# A minibinder against an Enterococcus phage integrase domain

The starting design was a 92-residue minibinder with four strands and two helices, set against the N-terminal SAM-like domain-containing protein of an Enterococcus phage integrase.

Target sequence: MYKIDIFTALKELELSEKSRGLTKGTIKRNQDFVGRFLKYINSNFDINYVDEIRPNHIKAFLVSIFDRGNKPSYVNIYRKSIKAYFTYIECEEYIEYFKNPMLRVPKMKEGEVLVFPWSDEDILDRLQLTRQKN

Starting binder sequence: SPKILAISIEIFKRPPSASVVIDAEAPYVSSAEEGLDVVIKILEITLKELSKELGKTRDELIELLKGAKINTLAIKKGDKIKWTIAFKLDLN

Co-folded model of the target and the binder:
Amino acid sequence: MYKIDIFTALKELELSEKSRGLTKGTIKRNQDFVGRFLKYINSNFDINYVDEIRPNHIKAFLVSIFDRGNKPSYVNIYRKSIKAYFTYIECEEYIEYFKNPMLRVPKMKEGEVLVFPWSDEDILDRLQLTRQKN
Amino acid sequence: SPKILAISIEIFKRPPSASVVIDAEAPYVSSAEEGLDVVIKILEITLKELSKELGKTRDELIELLKGAKINTLAIKKGDKIKWTIAFKLDLN
Repeated sequence: MYKIDIFTALKELELSEKSRGLTKGTIKRNQDFVGRFLKYINSNFDINYVDEIRPNHIKAFLVSIFDRGNKPSYVNIYRKSIKAYFTYIECEEYIEYFKNPMLRVPKMKEGEVLVFPWSDEDILDRLQLTRQKN
Repeated sequence: SPKILAISIEIFKRPPSASVVIDAEAPYVSSAEEGLDVVIKILEITLKELSKELGKTRDELIELLKGAKINTLAIKKGDKIKWTIAFKLDLN
């Protein structure tokens, strides 16, 4: 298995997309969106190589984009860019097909999002109260 | 009554941390109190699994949760809600 740095792989994706004739707009979006994802996992999980990326790193990032007030359709654009990144990585054989984390990262449903008024503090308070019961 | 579909726990050494993502579904509820009840039930099951994985007591885990953001997502699907809950614990 050939190890590749997460940011080096993003640069390779850019060159590959240019050689395939994708539009400048599409290439820019993929660079921006995947770049933000890679910074997120590097900062939060100290991930440096593509084979370290697990499905729940991707899910956690996508949920964080949603929590900023973005619609599921916008979140799914991030997912699409991340999928392009891992499709490239798989095609270059930096990972095996069955280790592609995107296999276990479904699209966020574009149905009705329910918003509830509780805070993290409300959740924590309730957890502490329930420990007092059998 | 929530059905846990998956609990994903990834433990990392640098920095020491645990990334947790839970997928669940439950019958549709419209009130905030009922929604919170469902989230708590999901978290109670998750804390039991985390206690086994991390060798920490429930109280220690709740203390770690105070330093974390608990991300929740609720999507209505017919007569059910698909819940996604995610957080990261800083483990020293």

Every structure and outcome described here came from computation, with nothing measured.

The binder's first two strands lay against the target's F45, N56 and K59. Its third strand paired with the backbone of the target's E112 and L114, and its helices covered the target stretch from W118 to R131. Each variant made two swaps in the binder and was compared with the baseline, the best design up to that point.

## The helix face and strand edges

The first variant combined L36H and K69R. L36 had rested on the target's W118, I123 and R126, while K69 only grazed target D67 and D120. It ranked worse, and no reliable pose emerged. A polar histidine may have suited that largely greasy patch poorly.

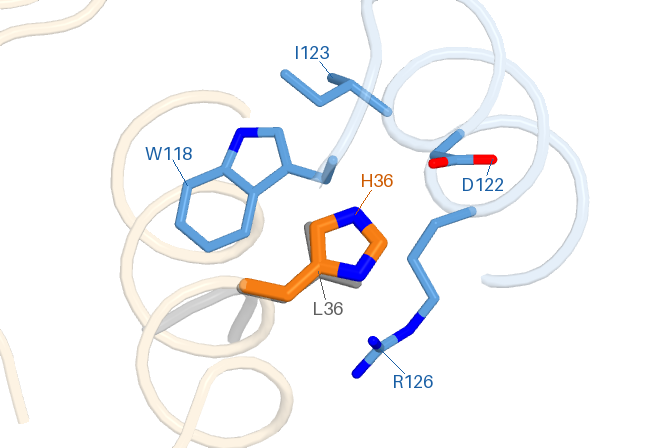
L36H beside target W118, I123 and R126, with the old side chain gray, the new one orange and target residues blue. Throughout, dashed lines are the polar contacts of just the one model drawn; some don't hold up in repeat predictions, and the text doesn't count them.

Next came D23Y, at a salt bridge to target K59, and I81W, at a contact with target L114. This pair ranked worse and left the binder's placement uncertain. Lost charge or added bulk could have been responsible.

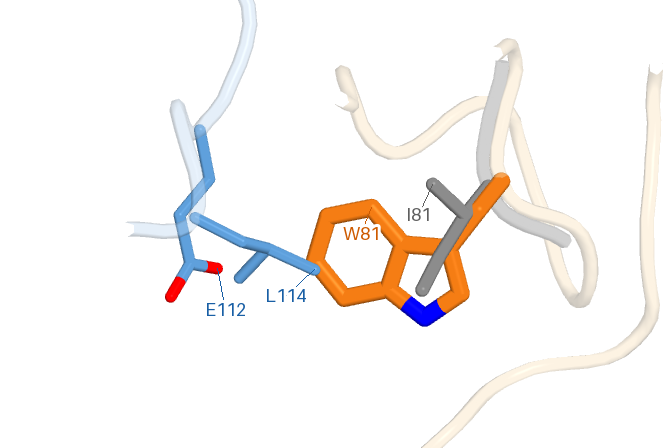
I81W near target E112 and L114, with the variant laid onto the earlier design's pose.

D23E and L36F revisited the bridge to target K59 and the patch around target W118. The ranking stayed about the same, so neither was kept. Glutamate preserved the bridge, and phenylalanine held leucine's contacts while reaching target D122. Position 36 apparently accepted a ring if it was nonpolar.

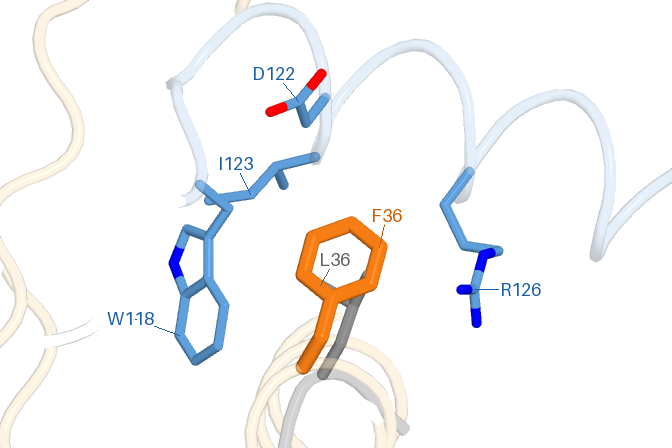
L36F among target W118, D122, I123 and R126.

## The charged rim and third strand

R14H changed an arginine paired with target D46. Its companion, R58M, changed one that hydrogen-bonded to the backbone of target L127 and lay against the like-charged R131. The variant ranked level with the baseline. H14 hardly reached the target, and M58 kept only the R131 contact. Relief of repulsion may have offset the lost bonds.

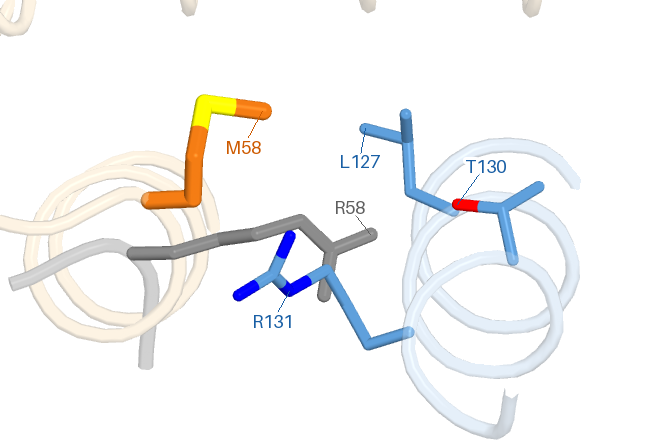
R58M near target L127, T130 and R131.

R14A also altered the partner of target D46, this time with N71S, where asparagine had touched target V63 and D67. Again the ranking hardly moved. A14 lost the bridge and S71 retained only V63, suggesting that the missing contacts contributed little.

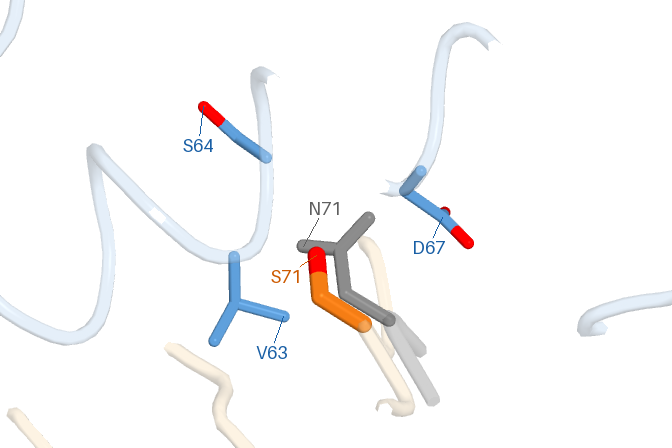
N71S beside target V63, S64 and D67.

I62M replaced a residue lying on target L127 and Q128, and A74Y one that paired with target L114's backbone and touched F116. The result ranked worse, without a dependable pose. Tyrosine may have crowded the paired strands, though methionine's part was not isolated.

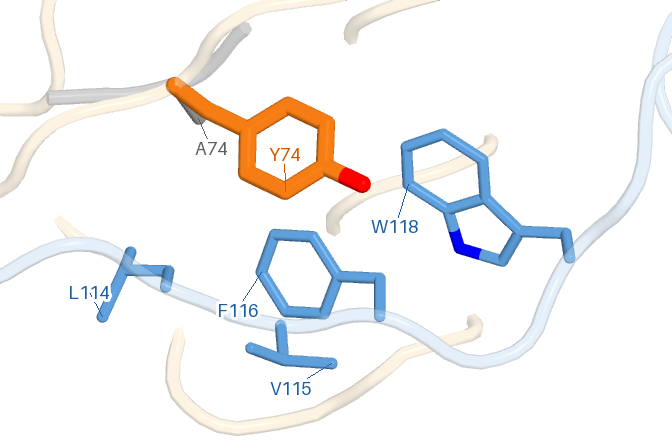
A74Y near target L114, V115, F116 and W118.

E10D shortened a residue that bridged to target R54 and touched N56, while R14K altered the bridge to target D46. The variant ranked about even. Both bridges disappeared, although D10 still touched N56 and binder K69 gained a bridge to target D120. Neither lost pair seemed essential, and the starting design remained the baseline.

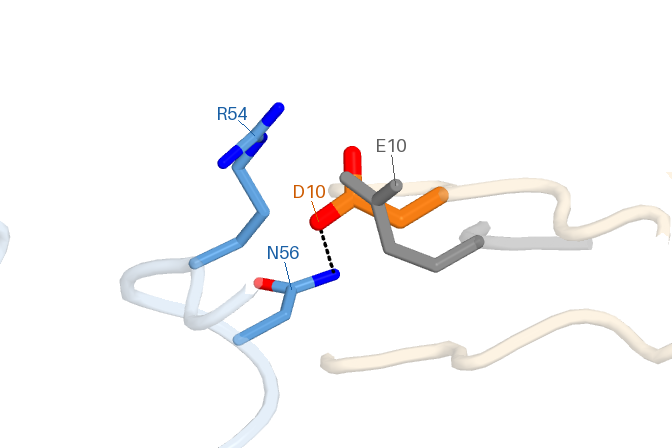
E10D beside target R54 and N56.

## Around the target's W118

A32P changed a residue of the first helix that touched target P117 and W118, and A68Y a loop residue that grazed target D120. This variant ranked far better and became the baseline. P32 lay on P117, Y68 still only brushed D120, and binder E10 and S19 gained hydrogen bonds to target N56 and N44. The local contacts did not explain the gain. Proline may have steadied the start of the helix, or tyrosine the loop.

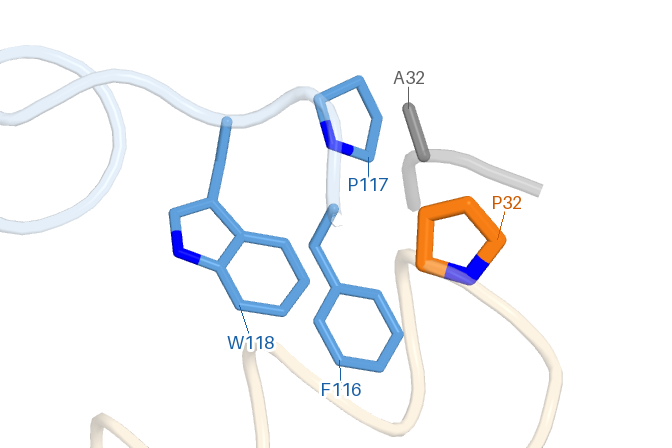
A32P beside target F116, P117 and W118.

I40Q and T72A followed. I40 had sat against target I123, R126 and L127, and T72 had made a backbone hydrogen bond with target D67. The design ranked far worse, with no trustworthy pose. An amide in the hydrophobic helix face was a plausible cause, but alanine could also have weakened the strand.

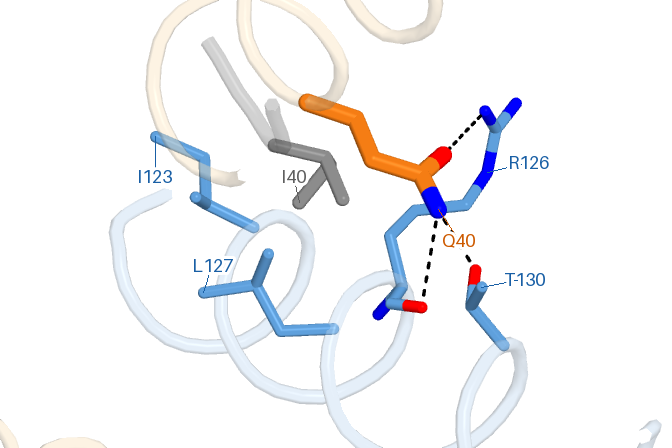
I40Q among target I123, R126, L127 and T130.

P16N changed a loop residue without a lasting target contact, and T72R the residue bonded to target D67. The pair ranked better and was carried forward. N16 still had no consistent partner. R72 kept its backbone bond and added a salt bridge to target D120, a hydrogen bond to W118's backbone, and packing against W118 and I123. Arginine's long stem and charged tip probably suited this mixed surface, although it was not tested alone.

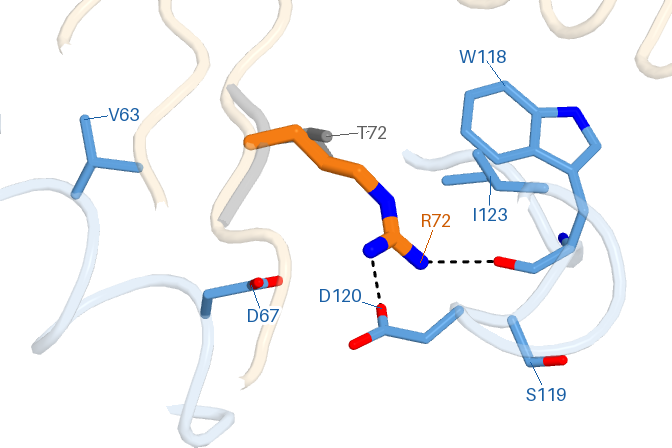
T72R near target D67, W118, D120 and I123.

G35K added a side chain where glycine had skimmed target F116 and W118, and I81F enlarged a residue touching target L114. Together they ranked worse. K35 reached target F116 and the backbone of V115, and F81 stayed on L114. However, binder V39 and R72 lost their packing on target W118, so the added bulk may have displaced more useful contacts.

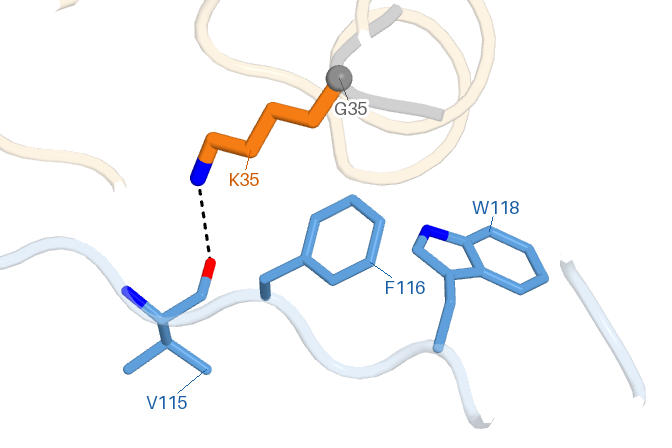
G35K beside target V115, F116 and W118.

## The sheet and its flanks

A74T and I75Y altered neighbors in the third strand. A74 had paired with target L114 and touched F116, and I75 had lain on target E112 and V113. This variant ranked far worse. T74 preserved the pairing, but Y75 kept only V113, and binder Y28 and K77 lost contact with target L114 and E112. As with A74Y, the strand seemed short of room, though either swap could have done the damage.

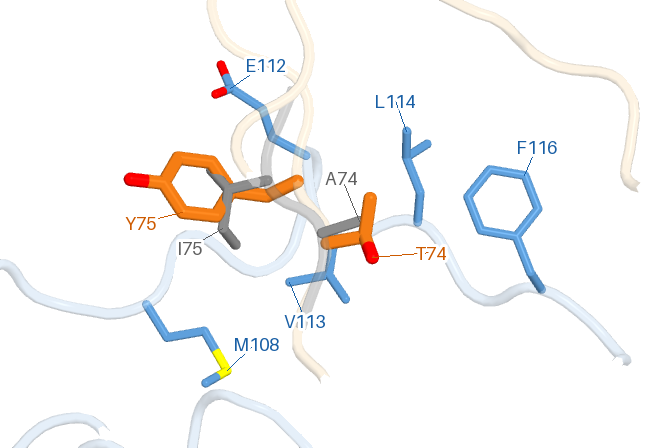
A74T and I75Y along target E112, V113, L114 and F116.

F12L replaced a ring resting on target F45 and H57, while Y68I replaced one that just brushed target D120. The ranking came out worse. L12 no longer reached H57, I68 remained peripheral, and binder I70 lost packing on target D120 and L124. Either ring might have mattered, one for direct contact and the other for loop shape.

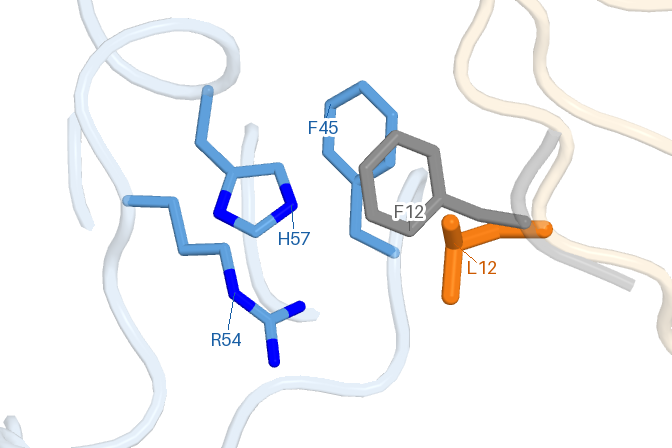
F12L near target F45, R54 and H57.

Y28F removed the hydroxyl from a ring on target L114. Alongside it, E44I replaced a residue that touched target L127 and hydrogen-bonded to T130 and N134. The variant ranked much like the baseline and was set aside. F28 held its contact while I44 nearly lost touch, suggesting that those outlying hydrogen bonds were dispensable.

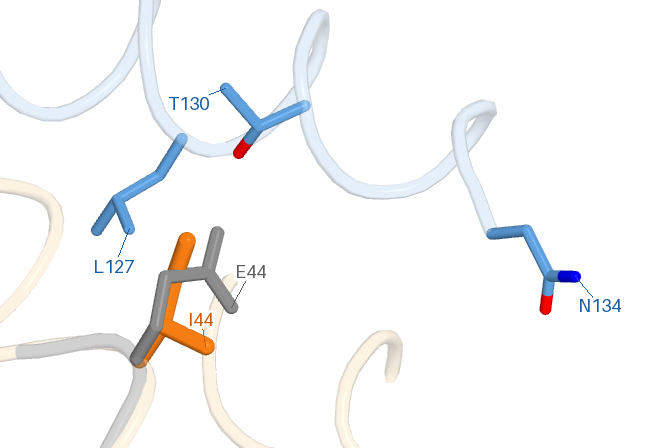
E44I near target L127, T130 and N134.

F12P and I75W changed the residue on target F45 and H57 and the one on target E112 and V113. They ranked far worse. P12 had no stable contact, and nearby binder residues lost hydrogen bonds to target S43, N44 and N56. W75 touched target K109 and V113. Proline probably disturbed the first strand, and tryptophan may have fitted poorly too.

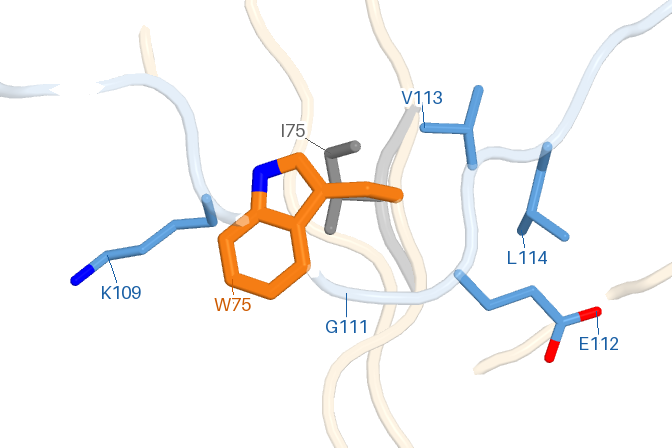
I75W near target K109, E112 and V113, with the old binder laid onto the new pose.

R14M replaced an arginine that now bonded to target S43's backbone and touched D46. It came with I75M, at the contact with target E112 and V113. This design ranked better and took over as the baseline. M14 spread across target N44, F45 and D46, while M75 kept isoleucine's partners and added target M108 and K109. Flexible methionine probably followed these surfaces more closely, though the credit could not be divided.

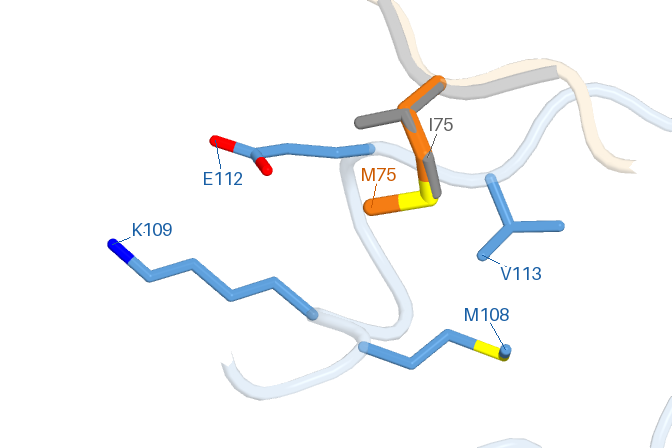
I75M against target M108, K109, E112 and V113.

## The acidic contacts and central loop

M14H changed the residue on target N44, F45 and D46, and D37E lengthened one bridged to target R126. The pair ranked worse. H14 lost N44, and E37 lost the bridge despite keeping its charge. Histidine had been tolerated in place of arginine, so the cost may have come from giving up methionine's packing, the bridge, or both.

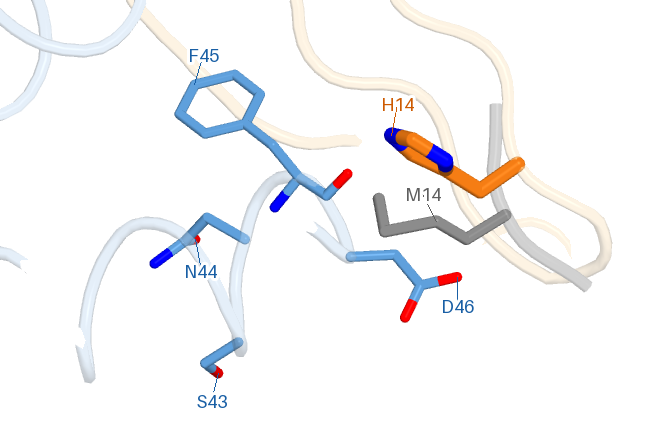
M14H beside target N44, F45 and D46.

I70L altered a residue that bonded through its backbone to target D120 and rested against it. R72E reversed the charge of the arginine spanning target D67, W118, D120 and I123. The variant ranked far worse and yielded no convincing pose. Glutamate was likely repelled by the target's aspartates, although leucine may have contributed.

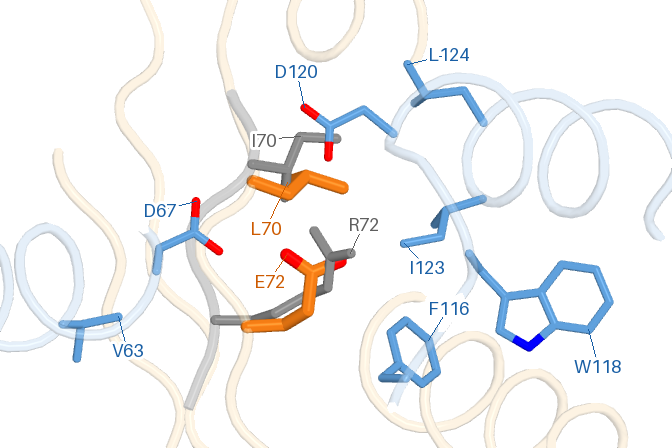
R72E and I70L near target D67, W118, D120 and I123.

## What the target favors

The best design carried A32P, A68Y, P16N, T72R, R14M and I75M. It ranked far better than the start, with a confidently predicted interface.

Final binder sequence: SPKILAISIEIFKMPNSASVVIDAEAPYVSSPEEGLDVVIKILEITLKELSKELGKTRDELIELLKGYKINRLAMKKGDKIKWTIAFKLDLN

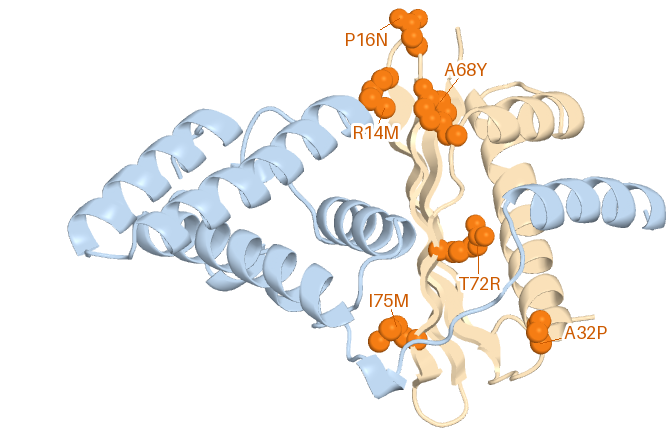
The final complex, with the target pale blue, the binder pale orange and side chains that differ from the start as orange spheres.

The predictions favor a hydrophobic helix face, with leucine or phenylalanine at binder position 36 and isoleucine at 40, over the target surface formed by W118, I123 and L127. They favor arginine at binder position 72, beside target D120, and a third strand that pairs with target E112 and L114, with small alanine at 74 and flexible methionine at 75. Around target F45, the preferred binder residues are phenylalanine at 12 and methionine at 14. Binder P32 and Y68 are best kept together, since they brought the large gain as a pair, and D37 is worth keeping opposite target R126. Outer polar contacts from binder positions 10, 44 and 58 appear more forgiving.

The predictions disfavor polar residues at binder positions 36 and 40, an acid at 72, proline at 12, and added bulk at 35, 74 or 81, as well as large rings at 75. Because every swap came with a partner, each of these preferences remains an inference.